# Reading a Nanobody Interface, Mutation by Mutation

Let me put the two sequences up first. The target is an M4 family metallopeptidase from Actinomycetes, perhaps just one domain of it, and the binder is a nanobody, a single antibody domain of 120 residues.

Target: MGNKLAYLITDGATFNGQTITGLGVHKTAELYWTTQTLLPSNATYASLKSALKQACTANVTNGVAGTTTADCTQVNNAITSVGI

Starting binder: QVQLQESGGGLVQAGGSLRLSCAASGSLFERYLVGWYRQAPGKQRELVAHSLIDGFGIYADSVKGRFTISRDNAKNTVYLQMNSLKPEDTAVYYCNAARRDSNGNREDYWGQGTQVTVSS

Folding the sequences together gives this model.
Amino acid sequence: MGNKLAYLITDGATFNGQTITGLGVHKTAELYWTTQTLLPSNATYASLKSALKQACTANVTNGVAGTTTADCTQVNNAITSVGI
Amino acid sequence: QVQLQESGGGLVQAGGSLRLSCAASGSLFERYLVGWYRQAPGKQRELVAHSLIDGFGIYADSVKGRFTISRDNAKNTVYLQMNSLKPEDTAVYYCNAARRDSNGNREDYWGQGTQVTVSS
Repeated sequence: MGNKLAYLITDGATFNGQTITGLGVHKTAELYWTTQTLLPSNATYASLKSALKQACTANVTNGVAGTTTADCTQVNNAITSVGI
Repeated sequence: QVQLQESGGGLVQAGGSLRLSCAASGSLFERYLVGWYRQAPGKQRELVAHSLIDGFGIYADSVKGRFTISRDNAKNTVYLQMNSLKPEDTAVYYCNAARRDSNGNREDYWGQGTQVTVSS
């Protein structure tokens, strides 16, 4: 489940009715980097989803890798496509 | 502190394969996320492969399907398997290990680089 999500965020695809434009390898690596700092020691898939959304917003605010709000829309779409 | 040493570069014909190694010294290497970057003469350094939280790899479009990142924590080493090499893969390849420090700042370390030259 986590591997499919990272693939969708990086490369994009149409999956479960969602068309995702990939962020590319650089923005995704930076996104997951920020996500790691937000995860608790006993992280669940639900906490990963929440952390990814928060991390994307933080990367926009902090100007990380040129991340845009449009990129975060794609992250949210990817999360929706894989469900819980 | 983490010190990184790349190896495995060299001259190879197009279509060939190389495996790069990034050996780490220092404590707590498993806490770092590792990526492979490359820089051709006169170009900006670009990320080609990155290991994520659980060791899953992500890749730039230009190398997808040909390069594979992997990690051996027992040896404190990260590998980049490069197959079906093309002349455009010619570059100095660097590994980078990164984490956040106690203040939340990015802390990262770079190796010295290893030259990969792909002849036609």

Both chains are numbered sequentially as shown. Every structure here is a model, and every effect I report rests on a computed interface score, not on a laboratory measurement.

Now the site. The nanobody sits on helical parts of the target. Much of the surface is nonpolar or aromatic: the target's Ala6, Val25, Ala29, Tyr32 and Trp33. Around it lie polar and charged residues, notably the target's Asn3, Asp11, Glu30 and Gln36.

In the starting model, the second binding loop, CDR2, covers most of this. Binder Phe56 lies against the target's Asn3 and Ala6, and binder Ile58 against Thr10, Val25, Thr28 and Ala29. From CDR3, binder Arg106 pairs with the target's Glu30 and rests on Trp33. From the framework, binder Lys64 pairs with Asp11, while binder Asp61 sits uneasily near that same acid.

Each mutant is built on the best design so far. Once you hear the mutations, try to call the result yourself.

## 1. Leu33Ile with Ala98Thr

Two mutations here. Binder Leu33, in CDR1, touches the target's Trp33 and Gln36. Binder Ala98, in CDR3, also sits on Trp33. Isoleucine moves the branch of the side chain closer to the backbone, and threonine adds size and a hydroxyl.

Owing to Leu33Ile and Ala98Thr, the complex is predicted to weaken. The best design so far remains the starting one. The model gives no dependable placement for either new side chain, so the contacts can't explain the loss. Possibly the added bulk of Thr98 fits poorly beside Trp33, but the two mutations are not separated.

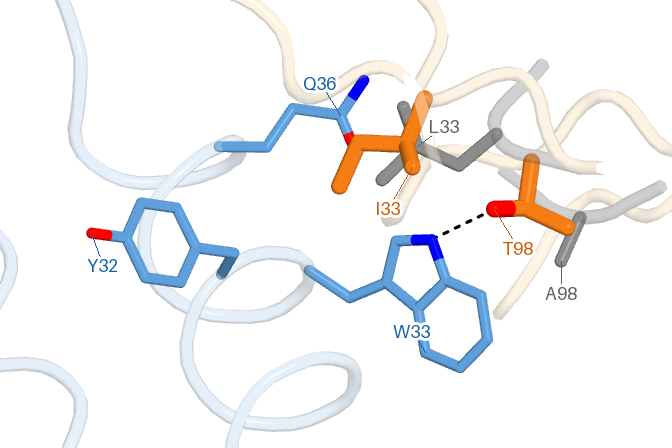
Close-up of Leu33Ile and Ala98Thr near the target's Tyr32, Trp33 and Gln36, with the old side chains gray, the new ones orange and the target's residues blue. Each close-up shows one of several predicted models, with close polar atoms joined by dashes; the description keeps to bonds found in a majority of the models.

## 2. Asp54Asn, Phe56Tyr and Arg100Lys

Two of these mutations are in CDR2. Binder Asp54 only grazes the target's Asn3, and binder Phe56 covers Asn3 and Ala6. The third is in CDR3, where binder Arg100 rests on the target's Thr37.

The modelled verdict on Asp54Asn, Phe56Tyr and Arg100Lys is improved binding, and all three carry forward. Asn54 now hydrogen-bonds to the target's Asn3. Tyr56 keeps both old contacts and adds Tyr7, while Lys100 stays on Thr37. A likely contribution is better polar matching around Asn3, since asparagine sheds the charge of aspartate. Still, the gain belongs to the trio.

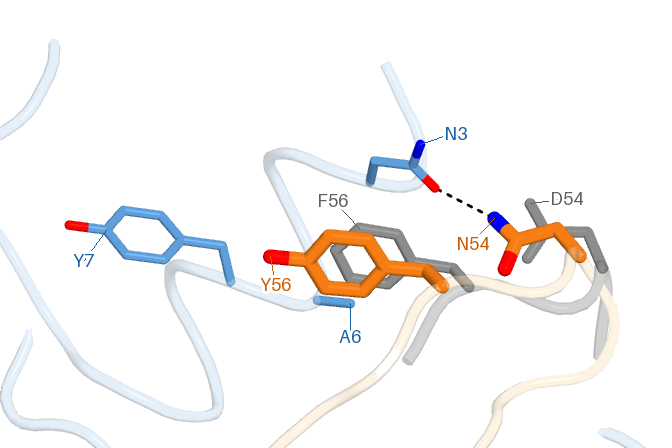
Close-up of Phe56Tyr and Asp54Asn beside the target's Asn3, Ala6 and Tyr7.

## 3. Ile53Leu with Arg99Asn

Binder Ile53, in CDR2, lies against the target's Gln36. Binder Arg99, in CDR3, makes only marginal contact with Trp33. Leucine has the same number of carbons as isoleucine in a different shape; asparagine is smaller than arginine and uncharged.

Under Ile53Leu and Arg99Asn, the predicted affinity of this binder moves upward, and both mutations are kept. Leu53 still covers Gln36, and Asn99 still grazes Trp33. The visible change is next door: the unchanged binder Lys100 now reaches Trp33 too. Perhaps the smaller Asn99 makes room for that, though the pair can't be split.

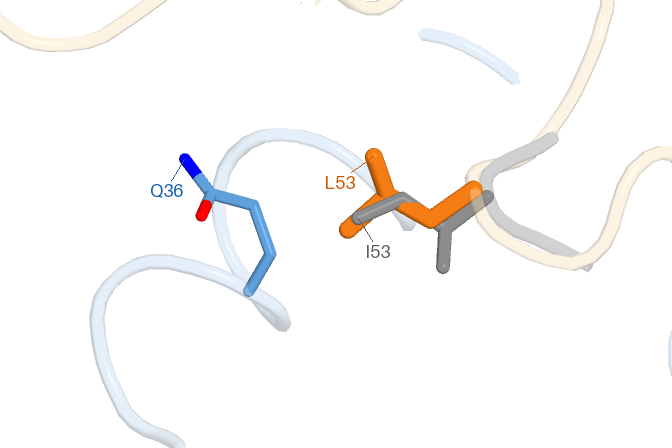
Close-up of Ile53Leu beside the target's Gln36.

## 4. Leu33Ala

We return to CDR1, this time with a single mutation. In the best design so far, binder Leu33 sits against the target's Trp33. Alanine keeps the nonpolar character but cuts the side chain to one methyl group.

The predicted effect of Leu33Ala on binding is positive, so Ala33 joins the best design so far. It still touches Trp33. The contact is the same in kind, so the likely reason is size: a small side chain may fit more comfortably against that large ring system. Because this mutation stands alone, the predicted gain is its own.

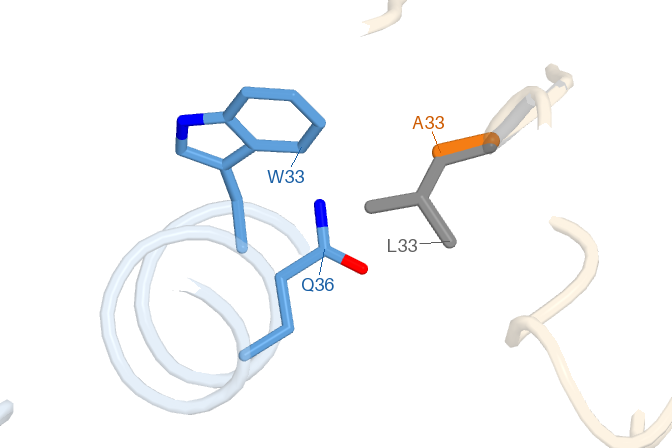
Close-up of Leu33Ala beside the target's Trp33 and Gln36.

## 5. Asn54Lys, Tyr56Asn and Tyr59Phe

Three mutations in CDR2. Binder Asn54 hydrogen-bonds to the target's Asn3. Binder Tyr56 covers Asn3, Ala6 and Tyr7. Binder Tyr59 lightly touches Thr10, Asp11 and Val25.

Computed against the best design so far, Asn54Lys, Tyr56Asn and Tyr59Phe come out strongly negative for binding, and none is kept. The whole pose changes. Lys54 now grazes the target's Asn62, Phe59 grazes Gln54, and Asn56 finds no steady partner. Losing the aromatic ring at 56 plausibly hurts, but with three mutations and a moved binder, no single one can take the blame.

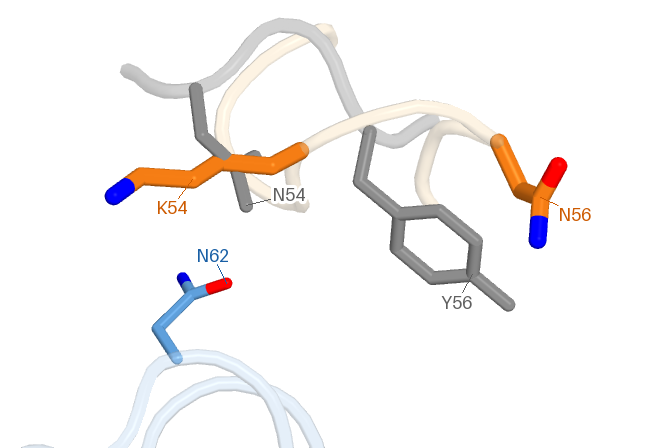
Close-up of Tyr56Asn and Asn54Lys near the target's Asn62, with the old binder laid onto the new pose.

## 6. Arg106Ile

Now CDR3, and one mutation. Binder Arg106 does two jobs: it forms a salt bridge with the target's Glu30 and lies against Trp33. Isoleucine is nonpolar and carries no charge.

After Arg106Ile, the binder is expected to show a large loss in affinity relative to the best design so far, which keeps its arginine. The model offers no reliable position for Ile106. The simplest inference is that isoleucine cannot replace the charge pairing, leaving Glu30 without its partner.

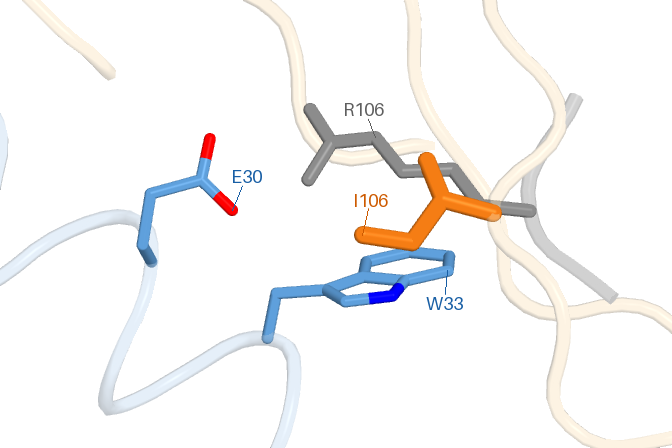
Close-up of Arg106Ile near the target's Glu30 and Trp33, with the mutant laid onto the earlier design's pose.

## 7. Ile58Ser

Back to CDR2. Binder Ile58 is in the thick of things, touching the target's Thr10, Val25, Thr28 and Ala29. Serine is smaller and polar.

Owing to Ile58Ser, the complex is predicted to weaken greatly, and Ile58 stays. No trustworthy placement emerges for Ser58. The probable reason is lost nonpolar surface: a short hydroxyl side chain can't cover Val25 and Ala29 as isoleucine does.

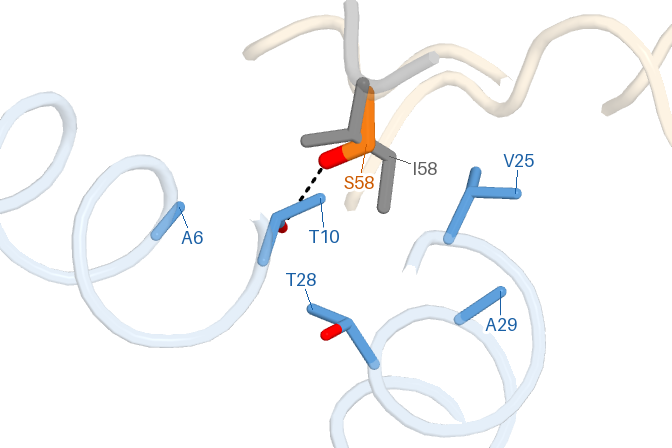
Close-up of Ile58Ser near the target's Ala6, Thr10, Val25, Thr28 and Ala29.

## 8. Arg106Lys

Here is a subtler question at 106. The binder's arginine pairs with the target's Glu30 and rests on Trp33. Lysine keeps the positive charge but swaps arginine's broad, flat end for a single amine.

The modelled verdict on Arg106Lys is sharply reduced binding, so the best design so far is unchanged. Lys106 has no confidently modelled position. Positive charge alone seems not to be enough; arginine's larger, flat charged group probably matters as well, since it serves both Glu30 and Trp33.

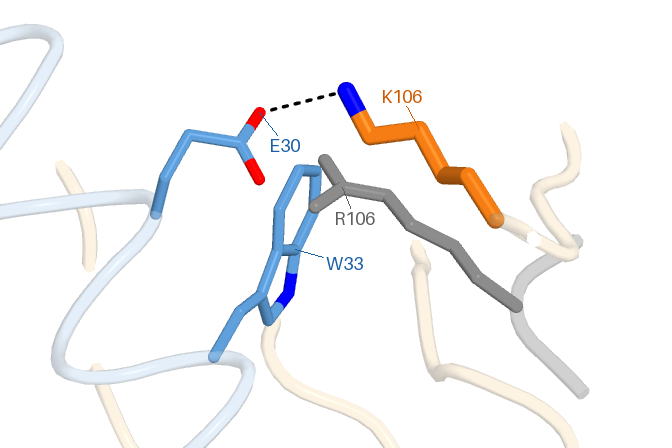
Close-up of Arg106Lys near the target's Glu30 and Trp33.

## 9. Asn99Trp

Binder Asn99, in CDR3, makes only slight contact with the target's Trp33. Tryptophan offers a much larger aromatic surface, and there is an aromatic residue right there to meet it.

Under Asn99Trp, the predicted affinity of this binder moves downward, and Asn99 is retained. The new side chain still only grazes Trp33. So the extra bulk buys no firmer contact, and it may carry a cost in fit that the contacts don't show.

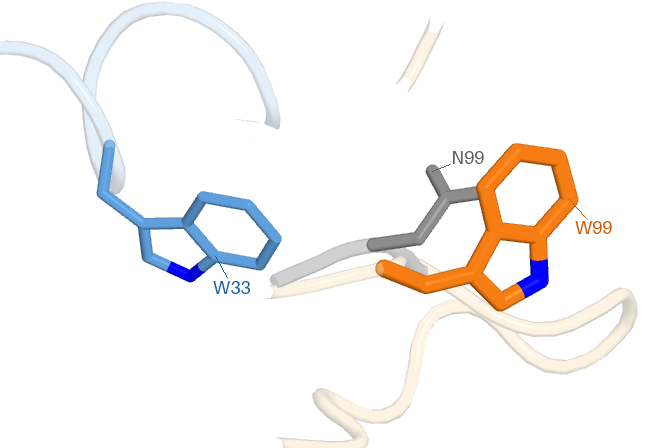
Close-up of Asn99Trp beside the target's Trp33.

## 10. Tyr56Trp with Arg106Lys

One mutation in each of two loops. Binder Tyr56, in CDR2, covers the target's Asn3, Ala6 and Tyr7. Binder Arg106, in CDR3, holds Glu30 and Trp33. Tryptophan stays aromatic but is bigger, and the lysine is the one we have just met.

The predicted effect of Tyr56Trp and Arg106Lys on binding is strongly negative, and neither is adopted. Neither new side chain has a dependable pose. Arg106Lys alone is already predicted to cause a large loss, so it may account for much of this one. What Trp56 would do alone remains open.

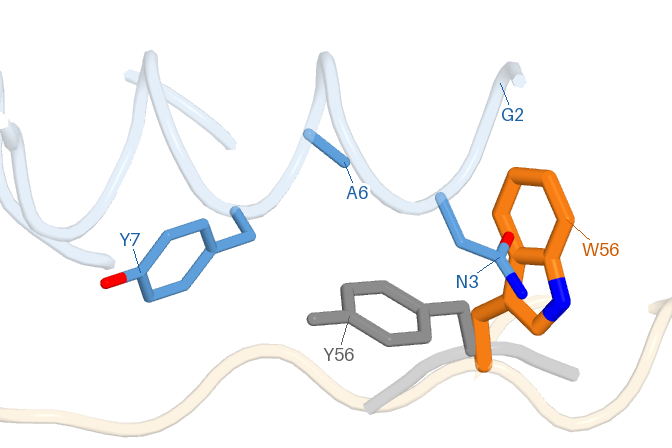
Close-up of Tyr56Trp near the target's Gly2, Asn3, Ala6 and Tyr7, with the mutant laid onto the earlier design's pose.

## 11. Ala33Leu, Tyr56Phe and Ala98Val

Three mutations, and two of them restore starting residues: Leu33 and Phe56. Binder Ala33 and Ala98 both sit on the target's Trp33, while binder Tyr56 covers Asn3, Ala6 and Tyr7. Valine makes position 98 bulkier.

Computed against the best design so far, Ala33Leu, Tyr56Phe and Ala98Val come out strongly negative for binding, and that design stands. Yet every listed contact survives. Crowding against Trp33 from Leu33 and Val98 is one plausible reason, but the contact list alone doesn't explain the size of the drop.

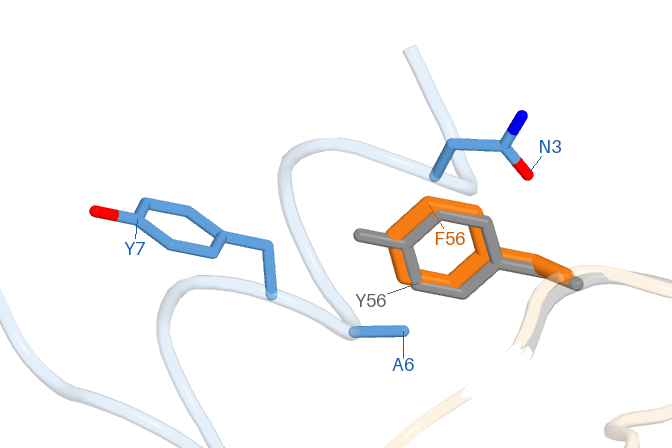
Close-up of Tyr56Phe beside the target's Asn3, Ala6 and Tyr7.

## 12. Tyr56Phe, Tyr59Arg and Lys100Gln

Binder Tyr56 again covers Asn3, Ala6 and Tyr7 of the target. Binder Tyr59 grazes Thr10, Asp11 and Val25, and binder Lys100 lies on Trp33. The mutations remove a hydroxyl, add a charge and remove a charge, in that order.

After Tyr56Phe, Tyr59Arg and Lys100Gln, the binder is expected to show a large loss in affinity relative to the best design so far, and all three are dropped. Phe56 loses Tyr7, and the unchanged binder Asn54 loses its hydrogen bond to Asn3. Arg59 and Gln100 keep their old contacts. Weaker polar matching around Asn3 may contribute, but the trio can't be untangled.

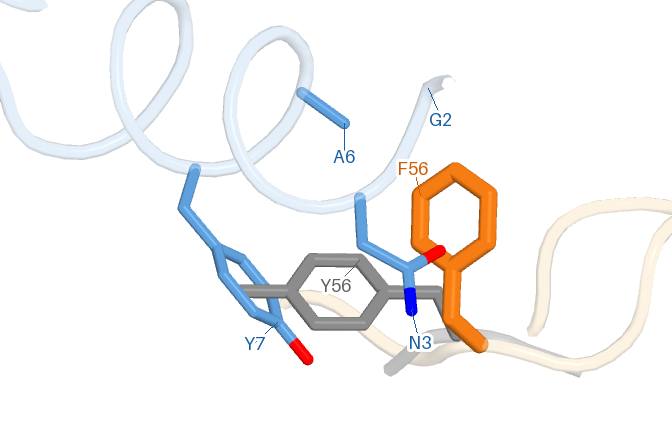
Close-up of Tyr56Phe near the target's Gly2, Asn3, Ala6 and Tyr7.

## 13. Tyr56Phe with Ile58Gly

Two neighbours in CDR2. Binder Tyr56 reaches Asn3, Ala6 and Tyr7, and binder Ile58 covers Thr10, Val25, Thr28 and Ala29. Glycine has no side chain beyond a hydrogen.

Owing to Tyr56Phe and Ile58Gly, the complex is predicted to weaken greatly, and the best design so far keeps both original residues. Neither replacement is placed with confidence. Glycine gives up the nonpolar surface that Ile58 supplies, which is a likely part of the problem, though Phe56 may add to it.

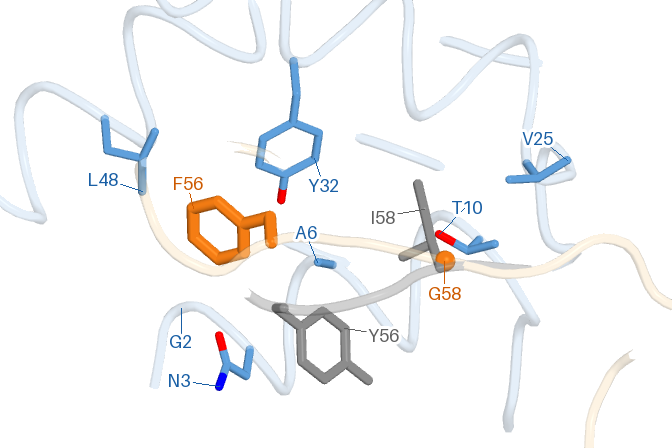
Close-up of Tyr56Phe and Ile58Gly near the target's Gly2, Asn3, Ala6, Thr10, Val25, Tyr32 and Leu48, with the mutant laid onto the earlier design's pose.

## 14. Leu53Gln, Tyr59Arg and Arg106Ile

Binder Leu53 covers the target's Gln36, binder Tyr59 grazes Thr10, Asp11 and Val25, and binder Arg106 engages Glu30 and Trp33. The mutations make 53 polar, 59 charged and 106 nonpolar.

The modelled verdict on Leu53Gln, Tyr59Arg and Arg106Ile is greatly reduced binding, so nothing carries forward. None of the three has a reliable pose. Arg106Ile alone is already predicted to be very costly, probably through the lost charge pairing; the shares of the other two are unknown.

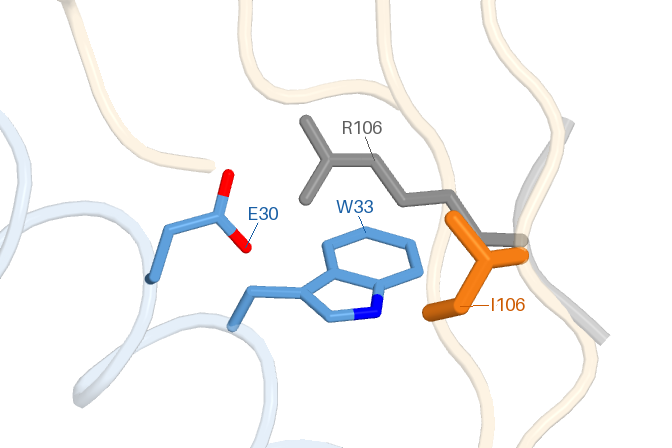
Close-up of Arg106Ile near the target's Glu30 and Trp33, with the mutant laid onto the earlier design's pose.

## 15. Lys100Tyr with Arg106Gln

Both mutations are in CDR3, and both old residues touch the target's Trp33. Binder Arg106 also pairs with Glu30. Tyrosine brings a ring to 100; glutamine keeps 106 polar but uncharged.

Under Lys100Tyr and Arg106Gln, the predicted affinity of this binder moves sharply downward, and the best design so far remains in place. Neither new residue is modelled with confidence. Glutamine cannot form a salt bridge with Glu30, which probably matters, but Tyr100 isn't tested separately.

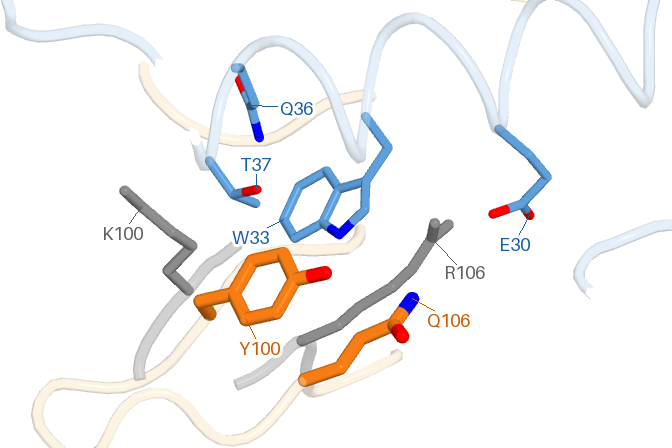
Close-up of Lys100Tyr and Arg106Gln near the target's Glu30, Trp33, Gln36 and Thr37.

## 16. Asn99Phe

Position 99 once more. Binder Asn99 has only its slight contact with the target's Trp33. Phenylalanine is aromatic like tryptophan, but smaller.

The predicted effect of Asn99Phe on binding is negative, and asparagine stays. Phe99 still only brushes Trp33. As with Trp99, a large nonpolar ring gains no firm contact here; its bulk may be a burden, although the contacts don't prove it.

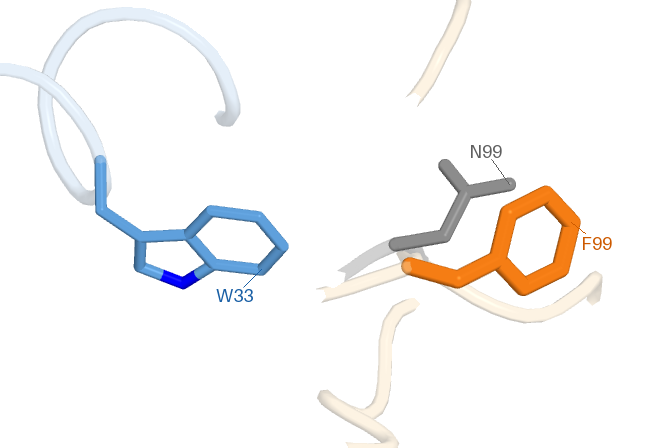
Close-up of Asn99Phe beside the target's Trp33.

## 17. Ala33Gly, Leu52Thr and Tyr56Asp

Binder Ala33 sits on the target's Trp33, binder Leu52, in CDR2, on Tyr32, and binder Tyr56 on Asn3, Ala6 and Tyr7. All three lose nonpolar surface, and aspartate adds a negative charge.

Computed against the best design so far, Ala33Gly, Leu52Thr and Tyr56Asp come out strongly negative for binding, and none is kept. There are gains: Gly33 hydrogen-bonds through its backbone to Gln36, and the unchanged Ile58 picks up Ala6 and Tyr7. But Asp56 loses Tyr7, and Asn54 loses its bond to Asn3. Thr52 still touches Tyr32. Reduced nonpolar cover is a fair guess at the cause, shared among the three.

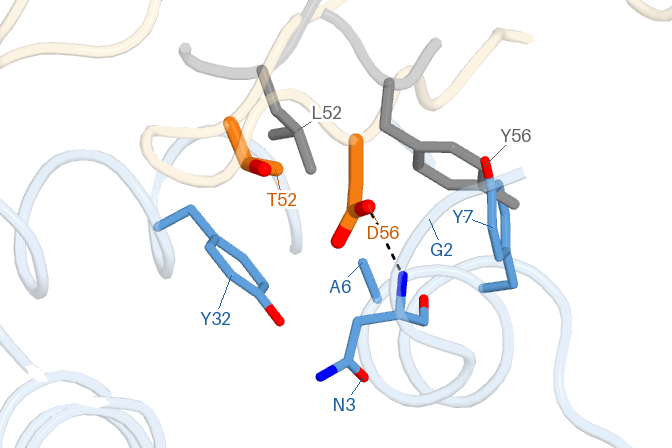
Close-up of Tyr56Asp and Leu52Thr near the target's Gly2, Asn3, Ala6, Tyr7 and Tyr32.

## 18. Ile58Asn

Binder Ile58 again, with its contacts to the target's Thr10, Val25, Thr28 and Ala29. Asparagine is not far from isoleucine in size, but it is polar.

After Ile58Asn, the binder is expected to show a large loss in affinity relative to the best design so far, so isoleucine holds its place. Asn58 gets no dependable pose. Since size changes little here, polarity is the likely culprit: an amide is a poor match for the nonpolar Val25 and Ala29.

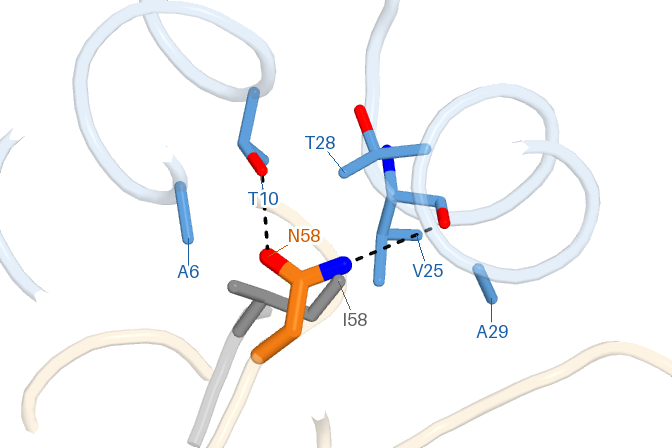
Close-up of Ile58Asn near the target's Ala6, Thr10, Val25, Thr28 and Ala29.

## What this target wants from a binder

The best design overall is the one reached with Leu33Ala. Relative to the start, it also carries Ile53Leu, Asp54Asn, Phe56Tyr, Arg99Asn and Arg100Lys. Its predicted binding is far better than the starting design's, and its interface is modelled with moderate confidence.

Final binder: QVQLQESGGGLVQAGGSLRLSCAASGSLFERYAVGWYRQAPGKQRELVAHSLLNGYGIYADSVKGRFTISRDNAKNTVYLQMNSLKPEDTAVYYCNAANKDSNGNREDYWGQGTQVTVSS

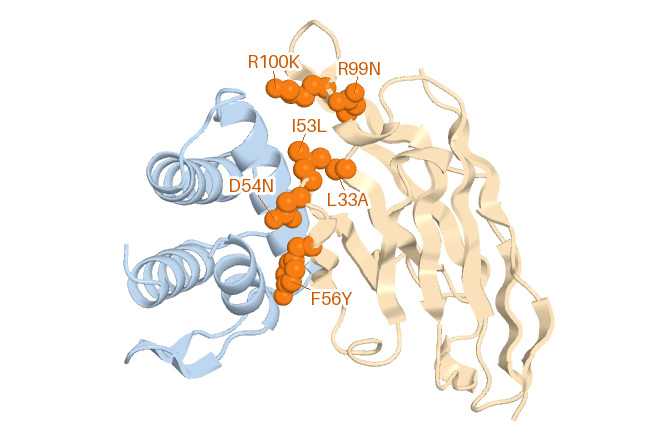
The whole final complex, with the target pale blue, the binder pale orange and the side chains that differ from the start shown as orange spheres.

So what do the predictions favor? Two binder positions stand out. At 58, they favor isoleucine, a nonpolar side chain over the target's Val25 and Ala29. Serine and asparagine each bring a large predicted loss alone, as does glycine alongside another mutation. At 106, they favor arginine, facing Glu30 and Trp33. Isoleucine and lysine each fail badly in the predictions, so keep both the charge and arginine's particular shape.

Around the target's Trp33, the predictions favor restraint. Alanine beats leucine at 33 in a direct comparison. Keep 98 small too, more tentatively, because threonine and valine were only tried in company. At 99, asparagine is preferred to tryptophan or phenylalanine: a nearby aromatic residue is no guarantee that another ring will help.

Near the target's Asn3, Asn54 and Tyr56 look like a good pair, one offering a hydrogen bond and the other a ring with a polar edge. Every replacement of Tyr56 coincides with a large predicted loss, but always with other mutations present, so its own share is unsettled. The same doubt covers Leu52, Leu53, Tyr59 and Lys100; keeping them is the cautious choice.

Finally, binder Leu47, His50, Asp61 and Lys64 are never varied. Lys64 has a sensible partner in the target's Asp11, whereas Asp61 brings a like charge close to it. That makes 61 a reasonable place to ask the next question, not a place where we have an answer.